Changing a nanobody against a LytR/AlgR family response regulator

The target, a LytR/AlgR family response regulator transcription factor from Alteromonadales: MREVELKTITLKGDNKNDEINAAPHHILFIKSSDNYCEITIQEGASTSRKLLRVSLSGLLKQLPEKTIILRCHRSYAVNLQNIQHYSGNAGGLQLSLHTIDIKIPVSRSYVKVIKDALSLIPKSC

The starting nanobody, numbered sequentially along its chain: QVQLQESGGGLVQAGGSLRLSCAASGSVDSIDPMGWYRQAPGKQREFVAISIGYLLIYAGSVKGRFTISRDNAKNTVYLQMNSLEPEDTAVYYCNVIVDDDEYWGQGTQVTVSA

Predicted complex (target, then binder):
Amino acid sequence: MREVELKTITLKGDNKNDEINAAPHHILFIKSSDNYCEITIQEGASTSRKLLRVSLSGLLKQLPEKTIILRCHRSYAVNLQNIQHYSGNAGGLQLSLHTIDIKIPVSRSYVKVIKDALSLIPKSC
Amino acid sequence: QVQLQESGGGLVQAGGSLRLSCAASGSVDSIDPMGWYRQAPGKQREFVAISIGYLLIYAGSVKGRFTISRDNAKNTVYLQMNSLEPEDTAVYYCNVIVDDDEYWGQGTQVTVSA
Repeated sequence: MREVELKTITLKGDNKNDEINAAPHHILFIKSSDNYCEITIQEGASTSRKLLRVSLSGLLKQLPEKTIILRCHRSYAVNLQNIQHYSGNAGGLQLSLHTIDIKIPVSRSYVKVIKDALSLIPKSC
Repeated sequence: QVQLQESGGGLVQAGGSLRLSCAASGSVDSIDPMGWYRQAPGKQREFVAISIGYLLIYAGSVKGRFTISRDNAKNTVYLQMNSLEPEDTAVYYCNVIVDDDEYWGQGTQVTVSA
């Protein structure tokens, strides 16, 4: 499988000076809380978390077209290329990531869409 | 706070084509995913096609015949239906999710005669 070329983009918050730089394919998942997003990013063997005052929808609009980071819950979006496996049923899923020991919830509204999207993503070896 | 308006349904003979449209209105930052489901008489509503992020996903029964597309500036999703068969007869529903809230259109009838 060919990896997407690394390039950093600037993600902007609602405030004039609120911005971060990230390579979109290194983003593992995004958790929203109140009026900000916490963006968890893979940096080599470790991860970092960056905060941005912006809605989850507002943040997702800024991502490039080839980015497969999708909302899966009112408060979460996940990079589908990092999913190891999932468990659950039509009422909700828990997604496991390859590189970090955390479960990402998929709410009932997104179960079908996320399952179908995962079936289209090439699996890594 | 999202209203959906479907259009484009009707009666067509087998082998024909129709294009459905679903325009979303209301105060929303973004709408994603957007898609189409259908319900034939006496059957459960079934998935047809959906657009989510960069991905287009189709039910196996329509793949190759139906094409989903979006116009994000108009918050509108389309379903181009080619090579229609009588088995495609159903009410077609637009579906969107905004911030984990699901919205459905009122449906548009598609009837394919032999």

Every structure and outcome described here is a computed prediction, and none comes from an experiment.

The first step is Ile57Val, in the binder's CDR2, where the isoleucine lies against Asp116, Ala117 and Leu120 on a target helix. It would seem that Ile57Val leaves predicted affinity lower, so the starting design remains the baseline. Valine keeps Asp116 and Leu120 but loses Ala117, and binder Asp100 loses a backbone hydrogen bond to target Tyr110. Whether these small differences explain the drop is unclear.

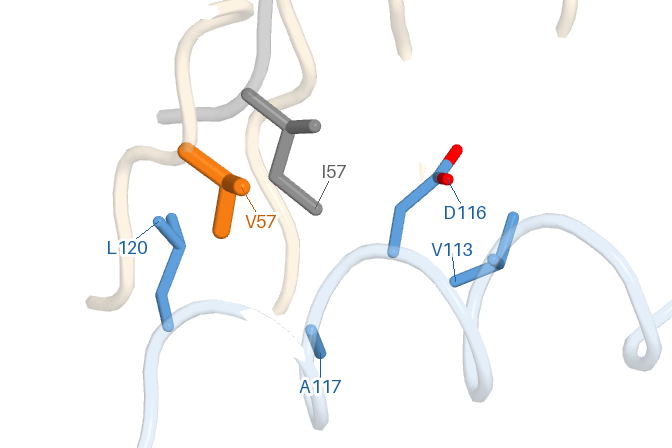
Ile57Val beside target Asp116, Ala117 and Leu120, with the old side chain gray, the new one orange and the target's residues blue. Here and below, any dashes link polar atoms that lie close in one sampled model; the text follows the consensus of the predictions, so the two can differ.

Next is Asp100Arg, in CDR3. The aspartate nestles against target His73, Arg74 and Tyr110, and hydrogen-bonds to Ser107, Ser109 and the Arg74 backbone. Its own backbone bonds to Ser109 and Tyr110. Following Asp100Arg, the nanobody is predicted to bind far more weakly. No reliable pose emerges. A long cation probably cannot replace a compact hydrogen-bond acceptor, particularly beside Arg74.

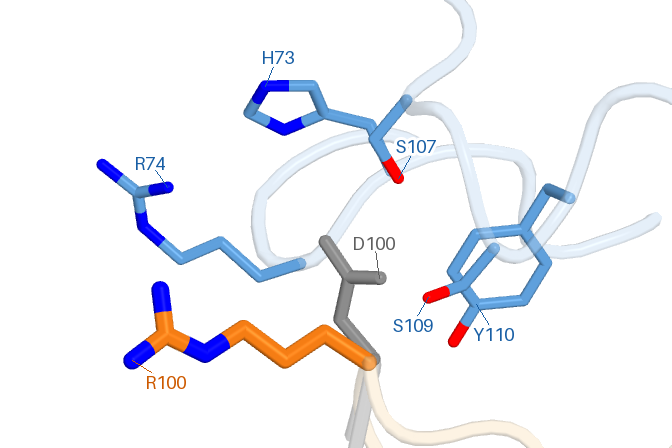
Asp100Arg with target His73, Arg74, Ser107, Ser109 and Tyr110.

Ile97Pro/Asp100Glu alters that same aspartate along with CDR3's Ile97, which rests on target Ser109 and Tyr110. Of the baseline and this variant, the better predicted binder is the baseline, by a wide margin. The variant cannot be placed with confidence. Proline could distort the backbone and glutamate could overreach the aspartate's partners, but their effects cannot be separated.

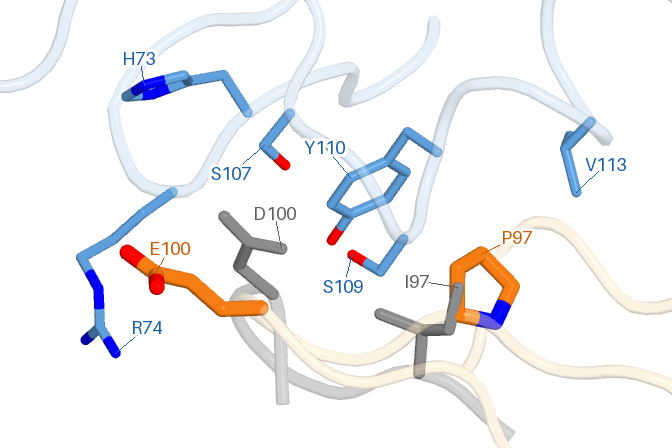
Ile97Pro/Asp100Glu with target Arg74, Ser107, Ser109 and Tyr110.

Leu55Gln/Asp100Glu pairs the glutamate with a change in CDR2, where Leu55 touches target Ala117 and Ile121. The model says this weakens the interface. The pose is uncertain, and either a polar group on a nonpolar patch or the longer acid might be responsible.

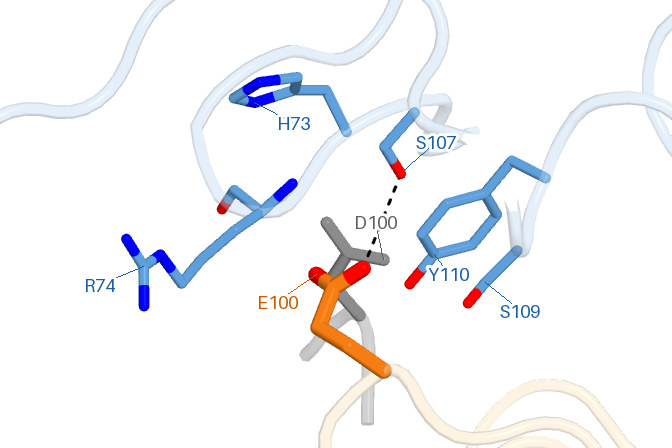
The Asp100Glu change with target His73, Arg74, Ser107 and Ser109.

Ile97Met/Asp100Glu returns to the two CDR3 residues that flank target Ser109 and Tyr110. Checked in silico, it looks like a large downgrade, with no dependable pose. Methionine lacks proline's backbone constraint, so some suspicion falls on the shared glutamate, although losing the branched isoleucine could also be costly.

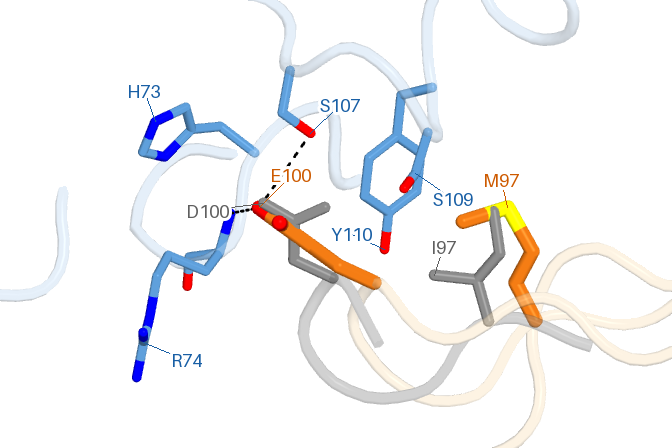
Ile97Met/Asp100Glu with target Arg74, Ser107, Ser109 and Tyr110.

Asp100Ile changes only the aspartate held by target Ser107, Ser109 and the Arg74 backbone. It would seem that this leaves predicted affinity much lower. The model finds no convincing placement. Isoleucine is fairly compact but has no side-chain acceptor, so, taken with the arginine, it suggests that this site needs the aspartate's hydrogen bonds.

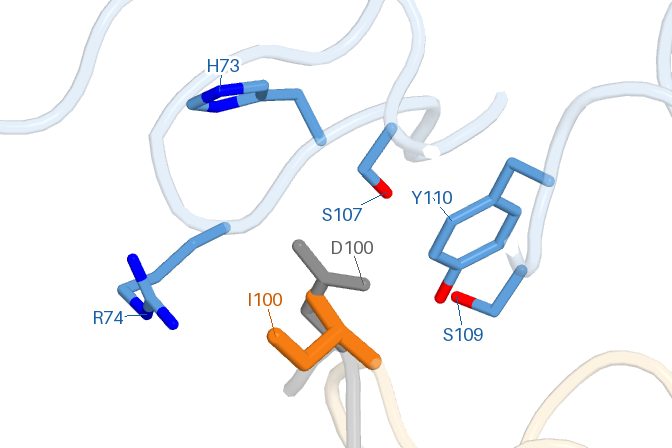
Asp100Ile with target His73, Arg74, Ser107 and Ser109.

Asp29Gly/Pro33Asp moves to CDR1, where the Asp29 backbone hydrogen-bonds to target Lys61 and Pro33 sits on target Val113. Following these changes, computed binding is far weaker, and the pose is unresolved. Adding a glycine while removing a proline may loosen the loop, and a carboxylate is a poor neighbour for valine. Neither change is isolated.

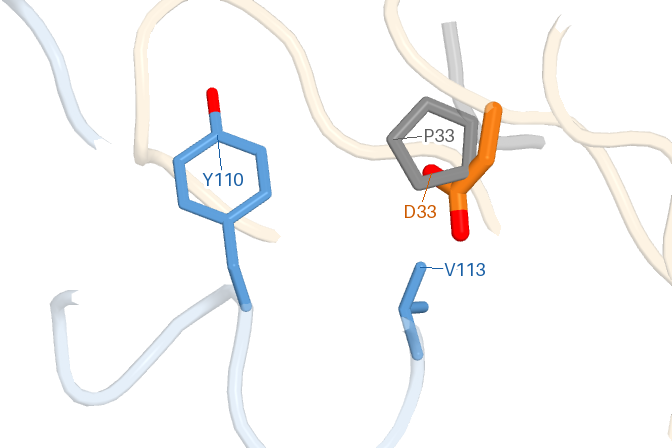
The Pro33Asp change with target Tyr110 and Val113.

In Gly53Val/Asp99Trp, the CDR2 glycine only grazes target Leu70, while the CDR3 aspartate hydrogen-bonds to target Ser57 and forms a salt bridge with Arg71. Of the two designs, the baseline is predicted to bind much better. The variant has no trustworthy pose. Both changes add bulk and tryptophan displaces a small polar group, so crowding at either place is plausible.

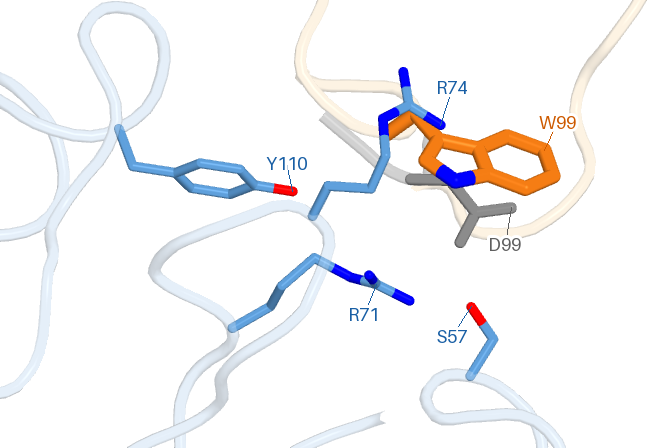
The Asp99Trp change with target Ser57, Arg71, Arg74 and Tyr110.

Leu55Gln now comes alone, replacing the leucine against target Ala117 and Ile121. The model says it weakens the interface, again leaving the pose in doubt. An amide probably suits this hydrophobic patch poorly. This change could by itself account for the Leu55Gln/Asp100Glu result, which therefore says little about glutamate.

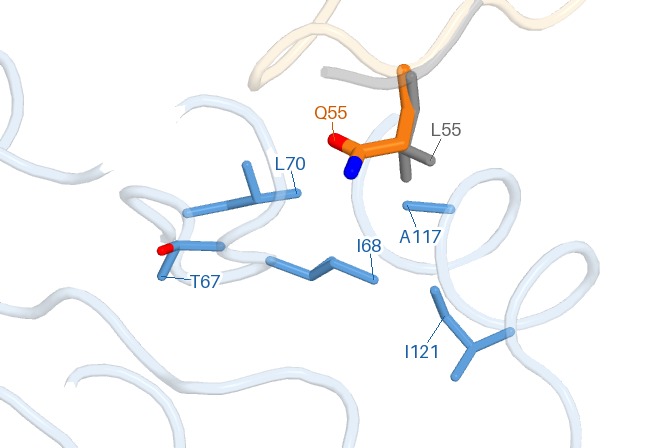
The Leu55Gln variant laid onto the earlier design's pose, with target Ile68, Leu70, Ala117 and Ile121.

Ser30Gly/Ile57Thr alters the CDR1 serine that leans on target Lys61 and the CDR2 isoleucine over Asp116, Ala117 and Leu120. Checked in silico, it looks like an upgrade, and it becomes the baseline. Gly30 just brushes target Ser57 and Lys61, and Thr57 only skims Asp116 and Leu120, so the contacts do not explain the gain. Glycine may relax the loop, or threonine's hydroxyl may suit the surroundings of Asp116 better than the similarly sized valine did.

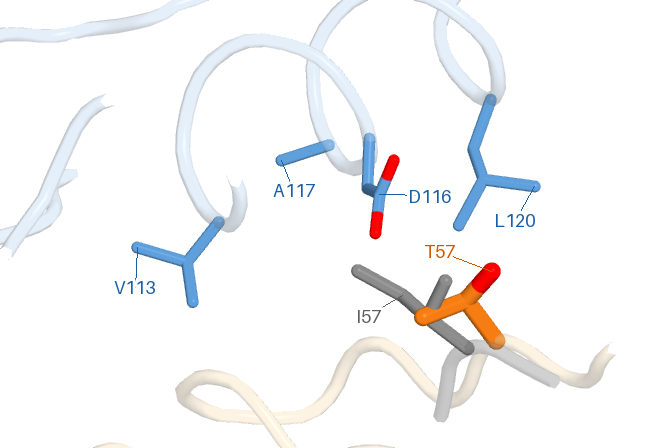
The Ile57Thr change with target Asp116, Ala117 and Leu120.

Asp99Asn takes the charge off the CDR3 residue that engages target Ser57 and Arg71. It would seem that this leaves predicted affinity much higher, and it is carried forward. The salt bridge goes, but asparagine hydrogen-bonds to both residues, lies against Arg71 and makes a backbone hydrogen bond to Arg74. Binder Pro33 also reaches target Tyr110. A neutral amide may be cheaper to bury than a carboxylate, and may ease repulsion within this acidic loop.

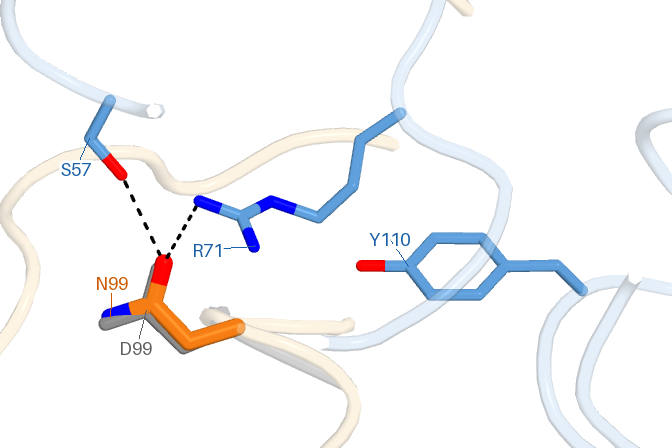
Asp99Asn with target Ser57, Arg71 and Tyr110.

Then comes Asp29Gln/Ile52Leu. In the present baseline Asp29 forms a salt bridge with target Lys61, and CDR2's Ile52 sits on target Leu70 and Val113. Following these changes, the nanobody is expected to bind far more weakly. Gln29 loses Lys61 and scarcely reaches target Ser57, while Leu52 keeps the isoleucine's partners. The missing salt bridge is the visible loss, but leucine's different shape could matter too.

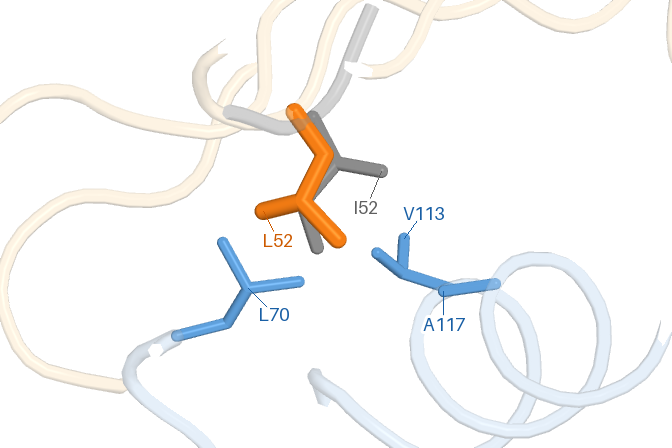
The Ile52Leu change with target Leu70, Val113 and Ala117.

Ile52Tyr puts an aromatic ring in place of that isoleucine between target Leu70 and Val113. Of the two, the better predicted binder is the variant, which becomes the baseline. Tyrosine retains those contacts, extends to Ile114 and Ala117, and hydrogen-bonds to the backbone of Arg71. It appears to fill a hydrophobic recess between the target's strand and helix while finding a polar partner for its hydroxyl.

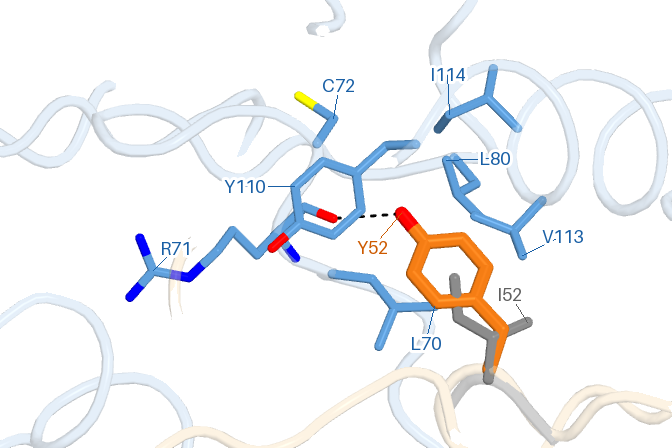
Ile52Tyr with target Leu70, Arg71, Val113 and Ile114.

Tyr52Phe/Leu55Asn removes that hydroxyl and replaces Leu55, which now rests on target Ile68 and Ala117. The model says this greatly weakens the interface. Phe52 still meets Leu70, Val113 and Ile114 and adds Tyr110, but loses Ala117 and the Arg71 bond. Asn55 trades the leucine's partners for Leu120, and binder Tyr54 picks up target Glu65. Both the lost hydrogen bond and another amide at position 55 are plausible causes.

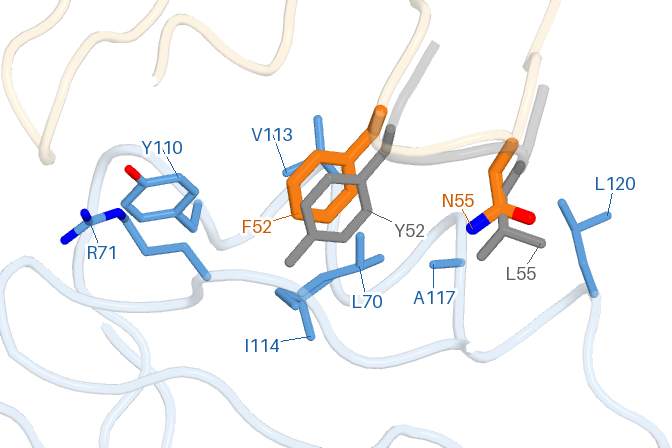
Tyr52Phe/Leu55Asn with target Leu70, Arg71, Val113, Ala117 and Leu120.

Tyr52Leu changes only the tyrosine that fills the recess and bonds to target Arg71. Checked in silico, it looks like a major downgrade. Leucine reaches just Leu70 and Val113. Binder Asn99 no longer lies against Arg71, and a new contact between binder Tyr54 and target Glu65 evidently does not compensate. The recess seems to reward tyrosine's reach, its hydroxyl, or both.

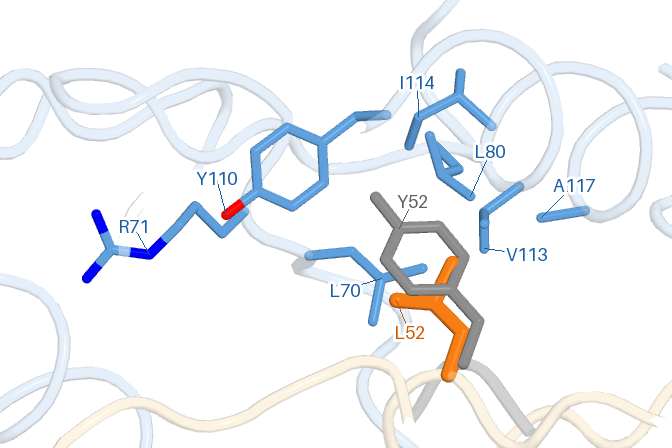
Tyr52Leu with target Leu70, Arg71, Val113, Ile114 and Ala117.

Asp32Gly removes a CDR1 side chain that makes only glancing contact with target Leu70 and Tyr110. It would seem that this leaves predicted affinity lower. Glycine has no lasting contact, and the interface shifts. Binder Ile50, Tyr52 and Tyr54 lose target Val113, Ile114 and Ile68 respectively, while Tyr52 and the Asn99 backbone gain Tyr110 and Tyr54 gains Glu65. The aspartate may help mainly by holding the binder's loops in position.

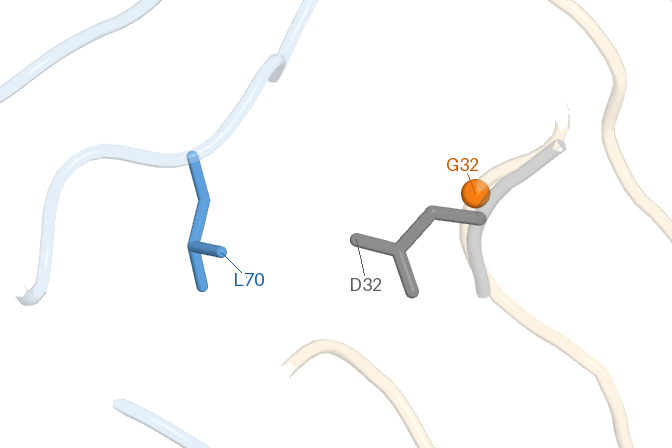
Asp32Gly with target Leu70.

Ile97Phe enlarges the CDR3 residue lying on target Ser109 and Tyr110. Following this change, modelled binding is far weaker. Phenylalanine keeps only Ser109. Binder Asn99 gains a backbone bond to Tyr110 but loses its packing on Arg71 and its bond to Arg74, and Asp100 loses a hydrogen bond to Ser109. The ring probably pushes CDR3 out of place. Together with the proline and methionine variants, this hints that isoleucine's particular shape matters.

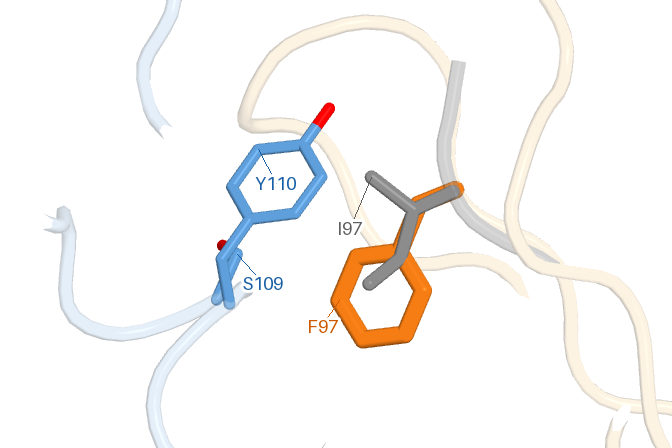
Ile97Phe with target Ser109 and Tyr110.

Asn99Asp/Asp101Gln moves a negative charge along CDR3. Asn99 bonds to target Ser57, Arg71 and Arg74, and Asp101 forms a salt bridge with Arg74. Of the two designs, the baseline is by far the better predicted binder. Asp99 regains the Arg71 salt bridge and touches Arg74 but lacks the asparagine's other hydrogen bonds, while Gln101 leaves Arg74 and only brushes Ser109. This agrees with the earlier preference for asparagine, so the cost of losing Asp101 remains uncertain.

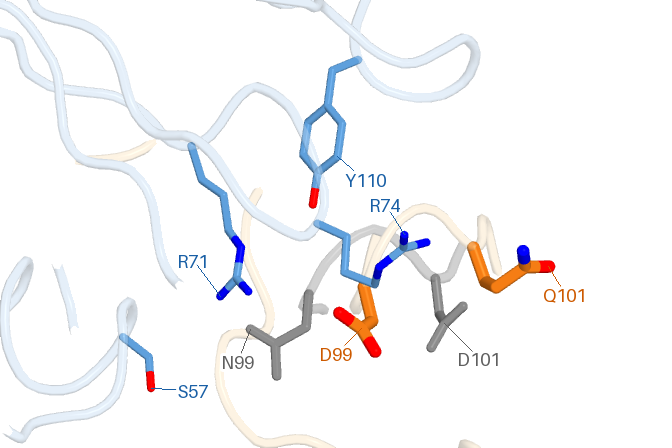
Asn99Asp/Asp101Gln with target Ser57, Arg71, Arg74 and Tyr110.

Tyr54Ser trims the CDR2 ring that lies on Lys66 and Ile68 in a target loop. The model says this leaves the interface about as strong as before, and the baseline keeps its tyrosine. Serine makes only faint contact with target Glu65, which suggests that the ring's packing here contributes little.

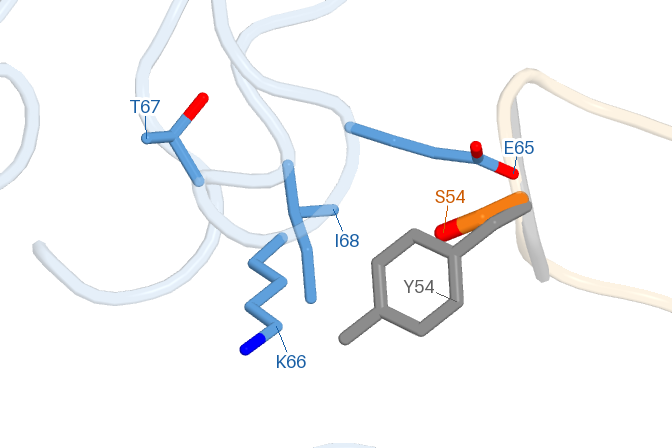
Tyr54Ser with target Glu65, Lys66 and Ile68.

The best design overall carries Ser30Gly/Ile52Tyr/Ile57Thr/Asp99Asn. It has a confidently modelled interface and is predicted to bind far better than the starting nanobody.

Its sequence is: QVQLQESGGGLVQAGGSLRLSCAASGSVDGIDPMGWYRQAPGKQREFVAISYGYLLTYAGSVKGRFTISRDNAKNTVYLQMNSLEPEDTAVYYCNVIVNDDEYWGQGTQVTVSA

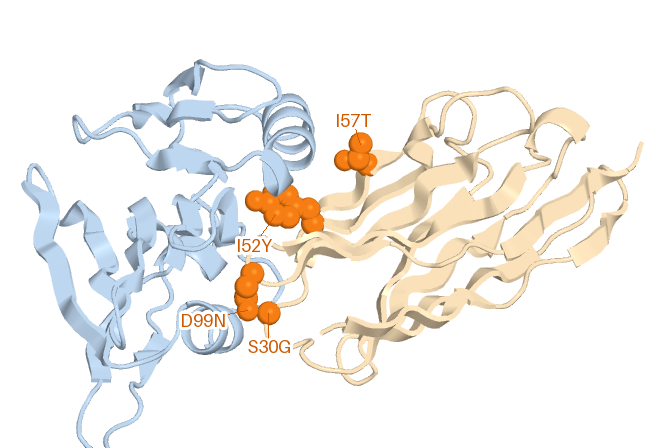
The whole final complex, with the target pale blue, the binder pale orange and the side chains that differ from the start as orange spheres.

For this target, the predictions favor a closely fitted polar CDR3 beside a hydrophobic CDR2. In CDR3 they favor aspartate at binder position 100, accepting hydrogen bonds from target Ser107, Ser109 and the Arg74 backbone. At 99 they prefer neutral asparagine against target Ser57 and Arg71, even at the price of a salt bridge, and at 97 isoleucine against Ser109 and Tyr110.

In CDR2 they favor tyrosine at 52, filling the recess lined by target Leu70, Val113 and Ile114 and bonding to the Arg71 backbone, with leucine at 55 covering Ile68 and Ala117. Gly30 and Thr57 are supported only as a pair, and position 54 tolerates serine. Asp32 seems worth keeping despite its light contact. So do Pro33 on target Val113, Asp29 opposite Lys61 and Asp101 opposite Arg74, though these were changed only in combination.

The predictions argue against a cation or a hydrophobic side chain at 100, an aromatic ring at 97, leucine at 52, an amide at 55 and valine at 57. Glutamate at 100 and tryptophan at 99 also call for caution, although neither was tested alone.